Student: The target is a putative pterin-4-alpha-carbinolamine dehydratase from an unclassified Streptomyces.

Target sequence: MPSDPLSQKEIEDRLRELPGWAFGDDRIERTYRVGTHRDAGALVAHICAVQDELNHHSELTLGYNTVRLSVNSHDAGDVVTEQDFGLAERVEALAPAHGAS

Starting binder: LEEVKRLLEKAKNGSPEEVEKLAELILEAMREEVHSLTEFYTFAAMLSRIARAKLPPALEREVEEALDRIYEAVKASQ

Structure prediction before any mutation:
């Protein structure tokens, strides 16, 4: 079942618990900074494994020492839902292992 | 996963000489305890960062080669 769209207020409330994440253009986004390019590649690979486990995927951008995620829910009409925050929370939990900030 | 975690905590604060020994023990524990890609990526990242910080390049490369073999074993078991 697709998740229901979240209101602007609900999104802002949830973002208070996710410093570093931002809402714009009906998406939530964050950029992680890591120590090396190899660390950025490893972080991307880990995020991909989590996204496959959740069956919920983001736009990922691999930079030299950064990884940017941008996500919303296509099955809810390209808006932010609880599934997007579920992914964000999982990525927040895995990020420290990679030294990501 | 308790042995992998315990050994990683010891390695985090270890001298380079201690890390050299602990890295081998961590790799052995990973072979026995890690069975999913998400577990693999967590512990591999932790060990790789410790090895890069504490080990000479040749030993760091040996750690990375061993992690690659563990990755392949975990992937094949999925």
């Amino acid at each position: 079942m697709p998740s229901d769209p979240l209101s602007q207020k609900e999104i802002e409330d949830r973002l208070r618990e996710l410093p570093g994440w931002a809402f714009g253009d009906d998406r939530i986004e964050r950029t992680y900074r890591v120590g090396t390019h190899r660390d950025a590649g490893a972080l991307v690979a880990h995020i991909c494994a989590v996204q496959d486990e959740l069956n919920h995927h983001s736009e990922l951008t691999l930079g030299y020492n950064t990884v940017r995620l941008s996500v919303n829910s296509h099955d809810a009409g390209d808006v932010v839902t609880e599934q997007d925050f579920g992914l964000a929370e999982r990525v927040e939990a895995l990020a420290p292992a990679h030294g990501a900030s | 996963l308790e042995e992998v975690k315990r050994l990683l905590e010891k390695a985090k604060n270890g001298s380079p000489e201690e890390v050299e020994k602990l890295a081998e023990l961590i790799l052995e524990a990973m072979r026995e305890e890690v069975h999913s890609l998400t577990e693999f990526y967590t512990f591999a990242a932790m060990l790789s960062r410790i090895a890069r910080a504490k080990l000479p390049p040749a030993l760091e490369r040996e750690v990375e080669e061993a992690l690659d073999r563990i990755y392949e074993a975990v992937k094949a078991s999925q």

Tutor: All structures and binding effects here are computed rather than measured, and may be mistaken.

Student: Is the first trial's Arg49→Val variant a poorer binder than the starting design?

Tutor: Yes, far poorer by prediction. Arg49, on the binder's third helix, hydrogen-bonds to the backbone of target Ala97 and rests against His98. Valine is short and lacks a side-chain donor, which may explain why no reliable binding arrangement emerges.

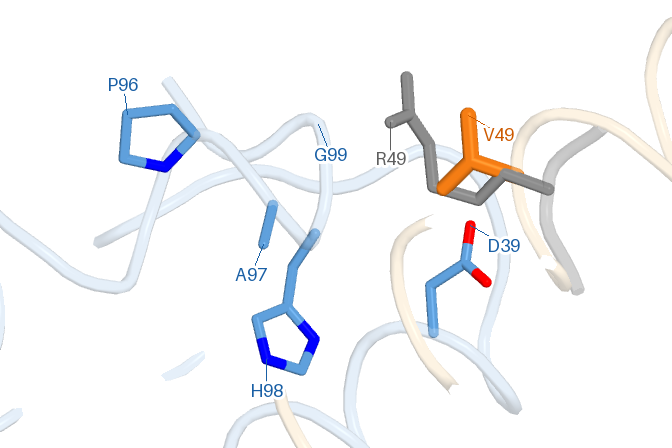
Arg49→Val near target Ala97 and His98, with the old side chain gray, the new one orange and target residues blue. Each close-up shows one of several predicted models, with close polar atoms joined by dashes; the text goes by what most predictions agree on, which may be fewer bonds.

Student: Is the binder improved by Tyr41→Phe, Glu60→Asp and Glu64→Gln together?

Tutor: It appears so in the predictions, making this the best design so far. On the third helix, Phe41 covers target Ala45, His46 and Ala49 as tyrosine did, so the hydroxyl seems dispensable. On the fourth, Gln64 still lies against target Arg38 but loses the salt bridge, and neither acid at 60 makes steady contact. These contacts don't explain the gain.

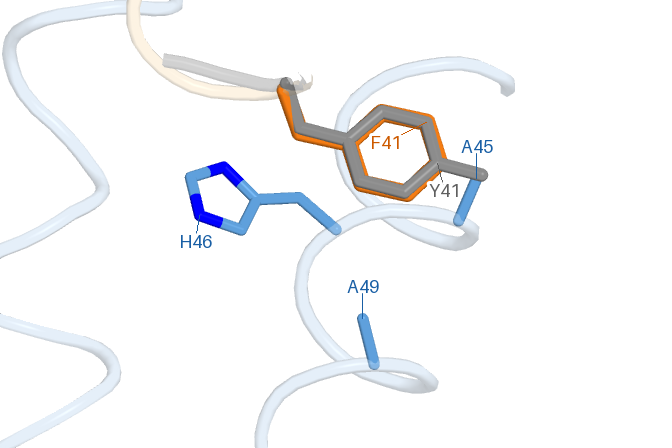
Tyr41→Phe beside target Ala45, His46 and Ala49.

Student: Would an Arg49→Leu variant beat the best design so far?

Tutor: Probably not; it is predicted to fall far short, with no dependable placement on the target. Leucine is larger than valine but equally unable to hydrogen-bond to target Ala97, so hydrophobic bulk seems no substitute for arginine.

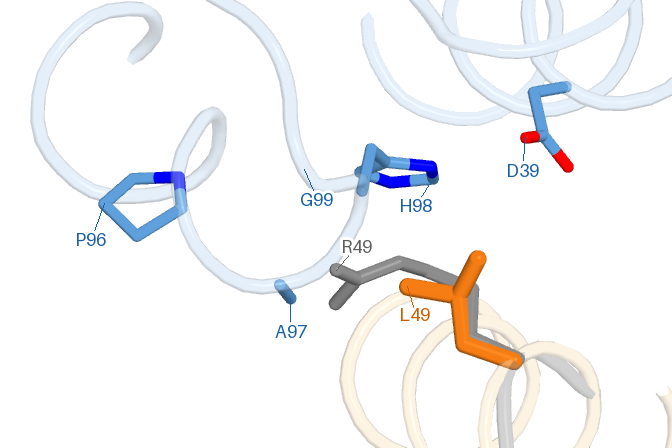
Arg49→Leu near target Ala97 and His98, overlaid on the earlier design's pose.

Student: My colleague thinks Asp60→Tyr weakens binding. Is that true?

Tutor: The predictions agree. The binder's Asp60 has no steady partner, and tyrosine only grazes target Arg38. Losing a negative charge near that arginine may cost more than the ring provides.

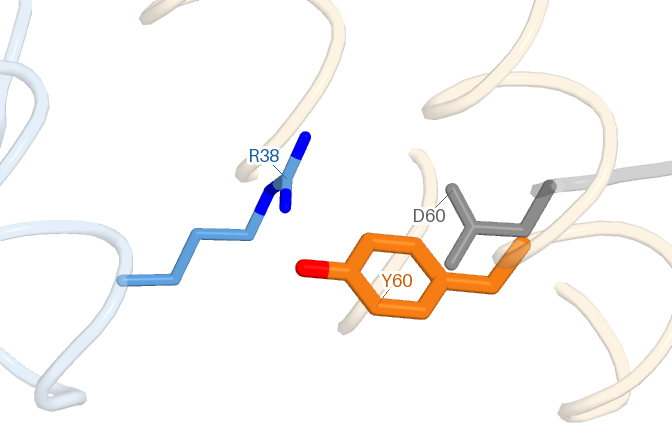
Asp60→Tyr near target Arg38.

Student: Do Lys10→Glu, Arg52→His and Gln64→Met make a poorer binder?

Tutor: No, a better one by prediction, and all are carried forward. Glu10, on the first helix, stays out of contact. Arg52, on the third, touched target Thr36 and formed a salt bridge with Asp39; histidine only brushes Thr36 and Arg38. Met64 lies against target Arg38, which now gains hydrogen bonds from the binder's Ser48, including its backbone, and a salt bridge with Asp60. Removing a nearby positive charge may help Arg38 settle, but no substitution can be credited alone.

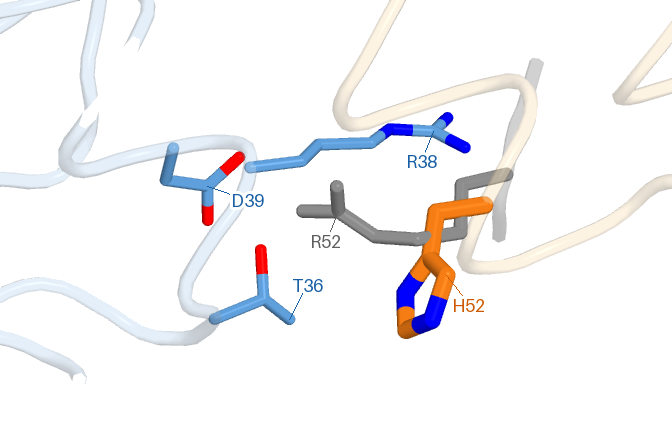
Arg52→His near target Thr36, Arg38 and Asp39.

Student: Do Leu37→Ile, Thr38→Val and Asp60→Val improve it?

Tutor: It appears not; predicted binding worsens greatly. On the third helix, Ile37 grazes target Ala49, while Val38 packs more closely than threonine, against target Ala49 and Val50, and makes a backbone hydrogen bond to His46. But Val60 loses the salt bridge to target Arg38, and the hydrogen bonds of binder Ser48 and Arg49 disappear. The added packing apparently cannot compensate.

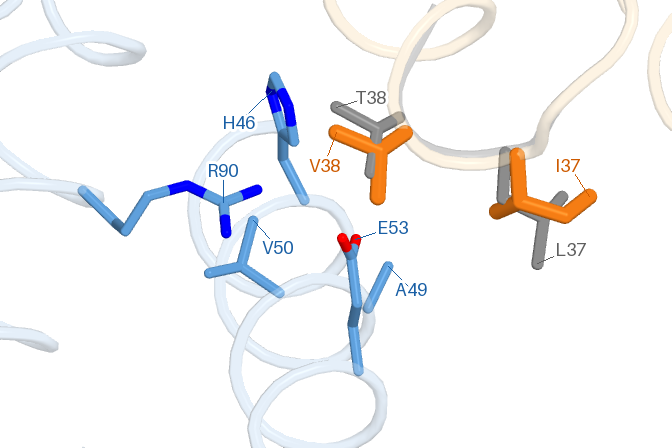
Thr38→Val and Leu37→Ile near target His46, Ala49 and Val50.

Student: Would a variant with Thr38→Glu, Ala45→Gly and Asp60→Ala beat the best design so far?

Tutor: Probably not; it is expected to fall far short, and cannot be placed with confidence. Thr38 only skims the target around His46, but the binder's Ala45 sits against target Ala97 and His98. Glycine removes that methyl group and tends to loosen helices, while Ala60 cannot pair with target Arg38. Any of these substitutions could contribute.

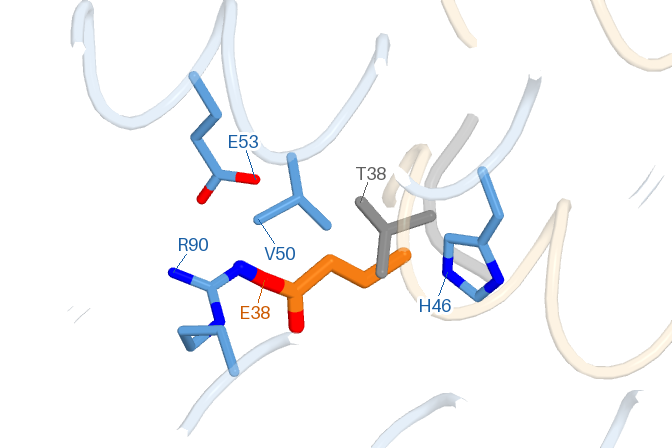
Thr38→Glu near target His46, Val50, Glu53 and Arg90.

Student: Is my colleague right that Phe41→His binds more poorly?

Tutor: Yes, much more poorly in the predictions. Phenylalanine covers target Ala45, His46 and Ala49, whereas histidine just grazes His46 and the binder shifts position. This largely nonpolar patch seems to prefer a larger, more hydrophobic ring.

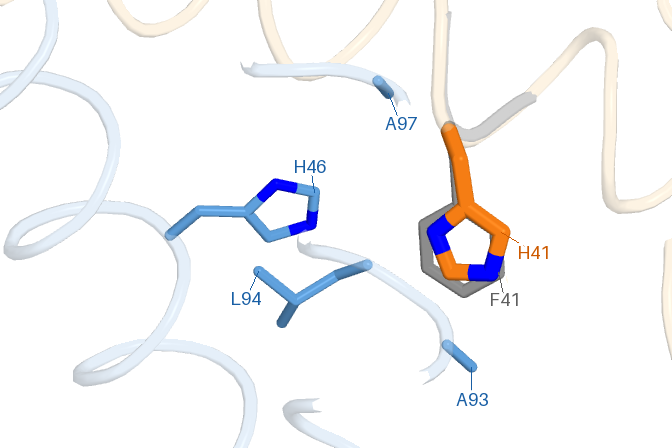
Phe41→His near target His46, Ala93, Leu94 and Ala97, with the old binder overlaid on the new pose.

Student: Is a variant with Ala45→Met, Ser48→Trp and Arg49→Tyr a poorer binder?

Tutor: Yes, it is predicted to be far poorer, with no convincing complex. Bulky side chains replace the binder's small Ala45 and Ser48, possibly crowding target His98 and Arg38, and the arginine that bonds to target Ala97 is gone. Their effects cannot be separated.

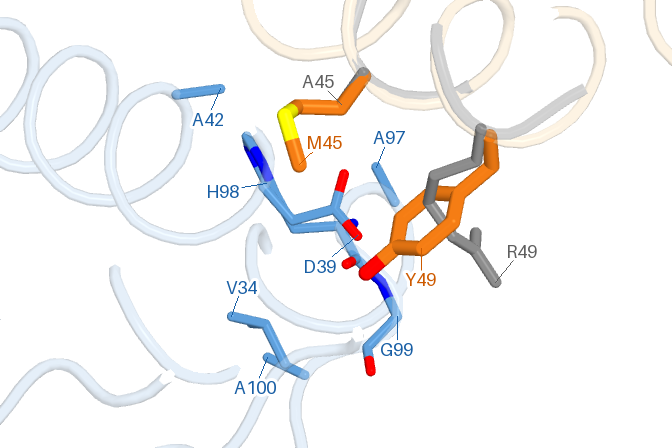
Arg49→Tyr and Ala45→Met near target Ala42, Ala97 and His98, overlaid on the earlier design's pose.

Student: Is the binder improved by Thr38→Ser?

Tutor: It appears so; predicted binding improves, and this becomes the best design so far. Threonine lightly touches target His46, Val50, Glu53 and Arg90, while serine brushes only His46. No new bond appears, so the contacts leave the gain unexplained.

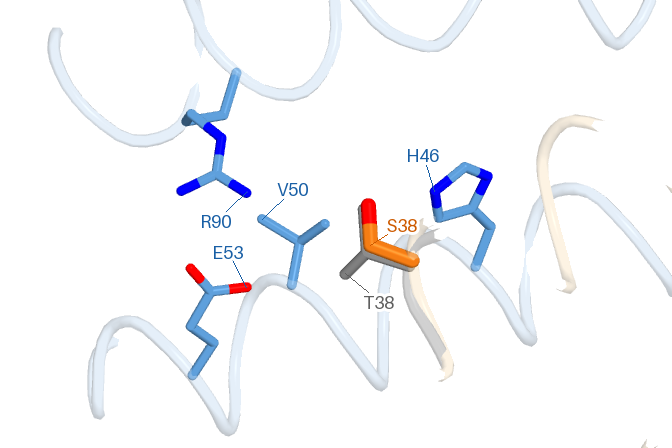
Thr38→Ser near target His46, Val50, Glu53 and Arg90.

Student: Would Ser48→Glu beat that design?

Tutor: Probably not; it is predicted to fall far short, without a reliable pose. The binder's Ser48 hydrogen-bonds to target Arg38 through both side chain and backbone. Glutamate offers a complementary charge, but may be too long for such a close approach.

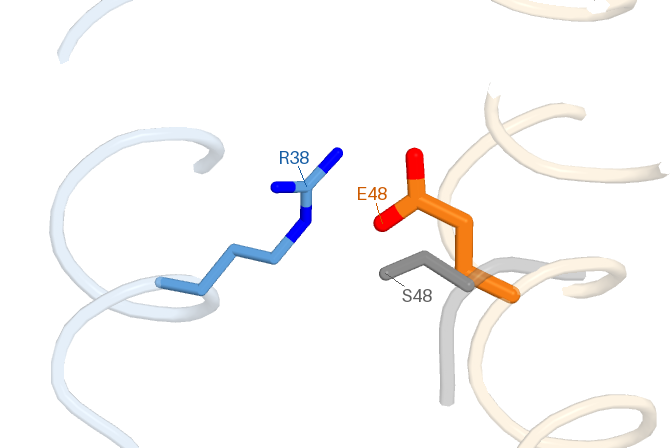
Ser48→Glu beside target Arg38.

Student: My colleague expects weaker binding from Phe41→Ile, Ser48→Met and Asp60→Thr. What is your opinion?

Tutor: The predictions point to much weaker binding, with no clear docking position. Isoleucine lacks the flat ring that covers target Ala45, His46 and Ala49. Methionine lacks serine's hydroxyl and threonine lacks aspartate's charge, both of which engaged target Arg38. Each loss is a plausible cause.

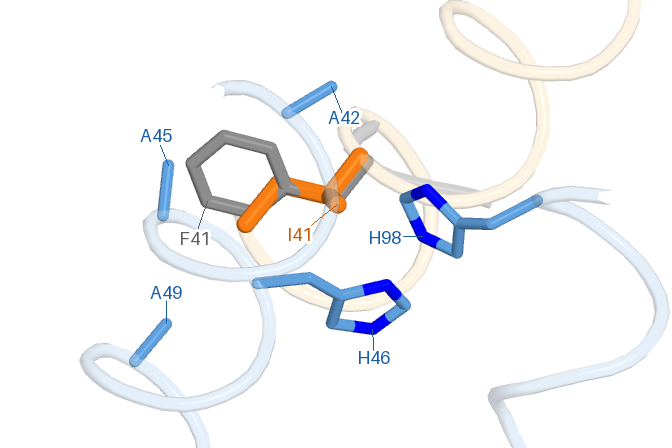
Phe41→Ile near target Ala45, His46 and Ala49, overlaid on the earlier design's pose.

Student: Do Phe41→Tyr, Thr42→Asn and Met64→Pro give a poorer binder?

Tutor: Yes, far poorer by prediction, and its placement is uncertain. Tyrosine fitted at 41 in the starting binder, and Thr42 only skims target His46 and Ala97. Proline is my main suspect, since it can disrupt the fourth helix where Met64 meets target Arg38, but this trial doesn't isolate it.

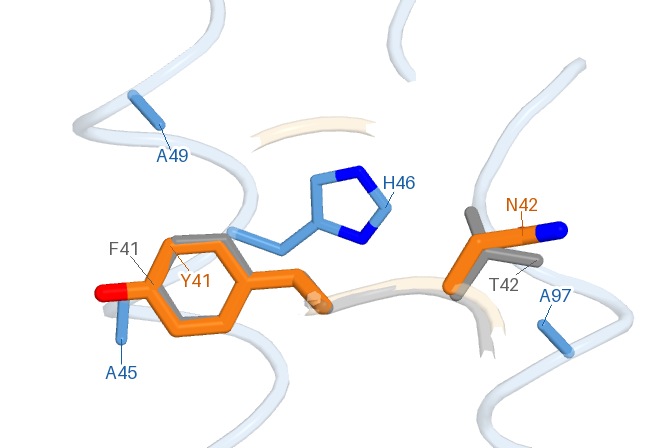
Phe41→Tyr and Thr42→Asn near target Ala45, His46, Ala49 and Ala97.

Student: Does Ser38→Asp improve the binder?

Tutor: It appears so, and this gain in predicted binding is carried forward. Where serine merely brushed target His46, aspartate hydrogen-bonds to it. A short carboxylate seems well placed to accept a bond from that ring.

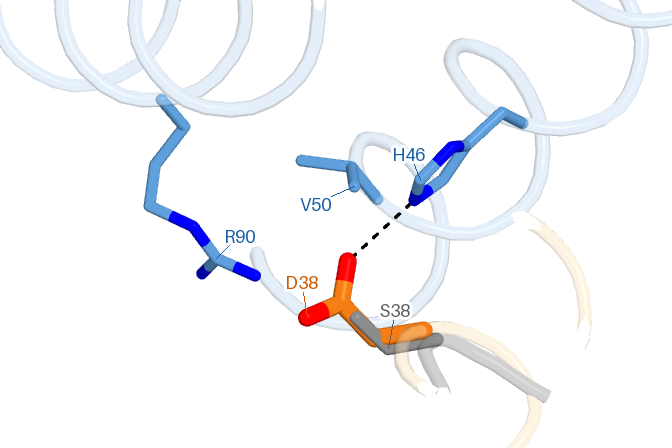
Ser38→Asp near target His46, Val50 and Arg90.

Student: If the Met46→Asn variant were built, would it beat the best design so far?

Tutor: Probably not; it is expected to fall short. Met46, on the third helix, rests against target Ala97, which the shorter, polar asparagine hardly reaches. The binder's Leu37 and Ala45 gain packing on target Ala49 and Ala97, respectively, but apparently too little to replace methionine's hydrophobic contact.

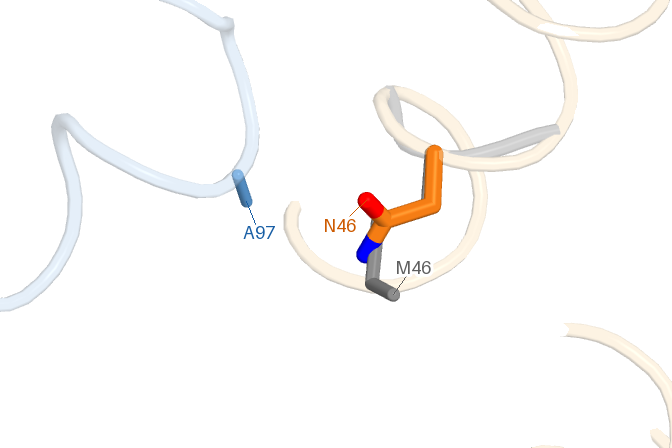
Met46→Asn beside target Ala97.

Student: Is my colleague right that Ser48→Tyr, Arg49→Glu and Ala51→Gly weaken binding?

Tutor: Yes, greatly, according to the predictions, and no credible pose remains. Tyrosine is bulky for serine's place beside target Arg38, glutamate cannot donate arginine's hydrogen bond to target Ala97, and glycine, replacing an alanine that grazes target Arg38, may loosen the helix. This fits the earlier losses at binder positions 48 and 49, without singling out either.

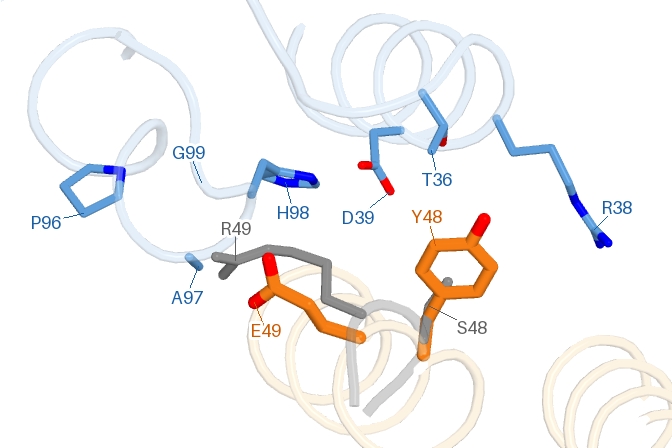
Arg49→Glu and Ser48→Tyr near target Arg38, Asp39, Ala97 and His98.

Student: Is the Asp60→Ser variant a poorer binder?

Tutor: Yes, far poorer by prediction. The salt bridge to target Arg38 disappears, along with binder Ser48's hydrogen bonds to it, suggesting that Asp60 holds the arginine in position. Elsewhere, binder Leu37 meets target Ala49, and binder Asp38 gains a backbone hydrogen bond to His46 but sits near the like-charged Glu53.

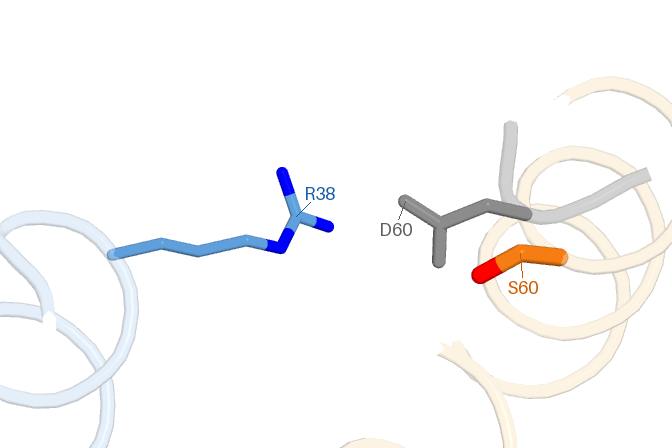
Asp60→Ser near target Arg38.

Student: Is the binder improved by Glu9→Ala, Met64→Glu and Ser77→Ala?

Tutor: It appears not; predicted binding worsens greatly. Binder positions 9 and 77 have no steady target contact before or after. Glu64 keeps the packing on target Arg38 and adds a salt bridge, while binder Asp38 gains a salt bridge to Arg90 and a backbone hydrogen bond to His46. Yet Ser48 loses its backbone hydrogen bond to target Arg38. Perhaps glutamate draws the arginine out of position, though the alanines could also matter.

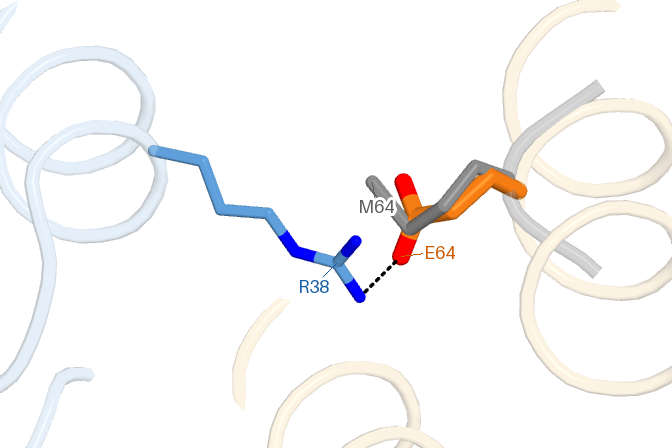
Met64→Glu beside target Arg38.

Student: Which design is best overall?

Tutor: The one reached with Ser38→Asp. Relative to the start, it carries Lys10→Glu, Thr38→Asp, Tyr41→Phe, Arg52→His, Glu60→Asp and Glu64→Met. It is predicted to bind far better, with a confidently modelled interface.

Final binder: LEEVKRLLEEAKNGSPEEVEKLAELILEAMREEVHSLDEFFTFAAMLSRIAHAKLPPALDREVMEALDRIYEAVKASQ

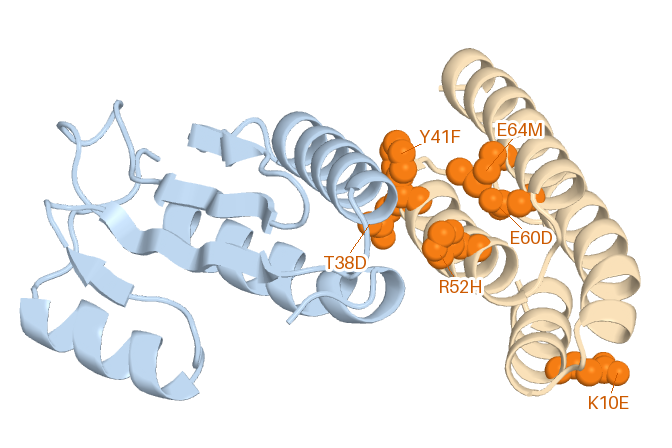
The final complex, with the target pale blue, the binder pale orange and side chains that differ from the start as orange spheres.

Student: What does this target want from a binder?

Tutor: The predictions favor surrounding target Arg38 with a small hydrogen-bonding serine at binder position 48, an aspartate at 60 and a methionine at 64. Along the target helix bearing His46, they favor a hydrophobic aromatic ring at binder position 41 and aspartate at 38. Target Ala97 and His98 are served by the binder's Arg49, which bonds to the backbone, with Ala45 and Met46 providing nonpolar packing. Binder His52 rests on target Thr36, though its own contribution, like that of Ala45 and Met64, is not isolated.

The predictions discourage replacing the binder's Arg49, enlarging Ser48, removing the charge at 60, or putting histidine at 41 or asparagine at 46. Extra packing or salt bridges do not appear to pay when the hydrogen bonds to target Arg38 are disturbed.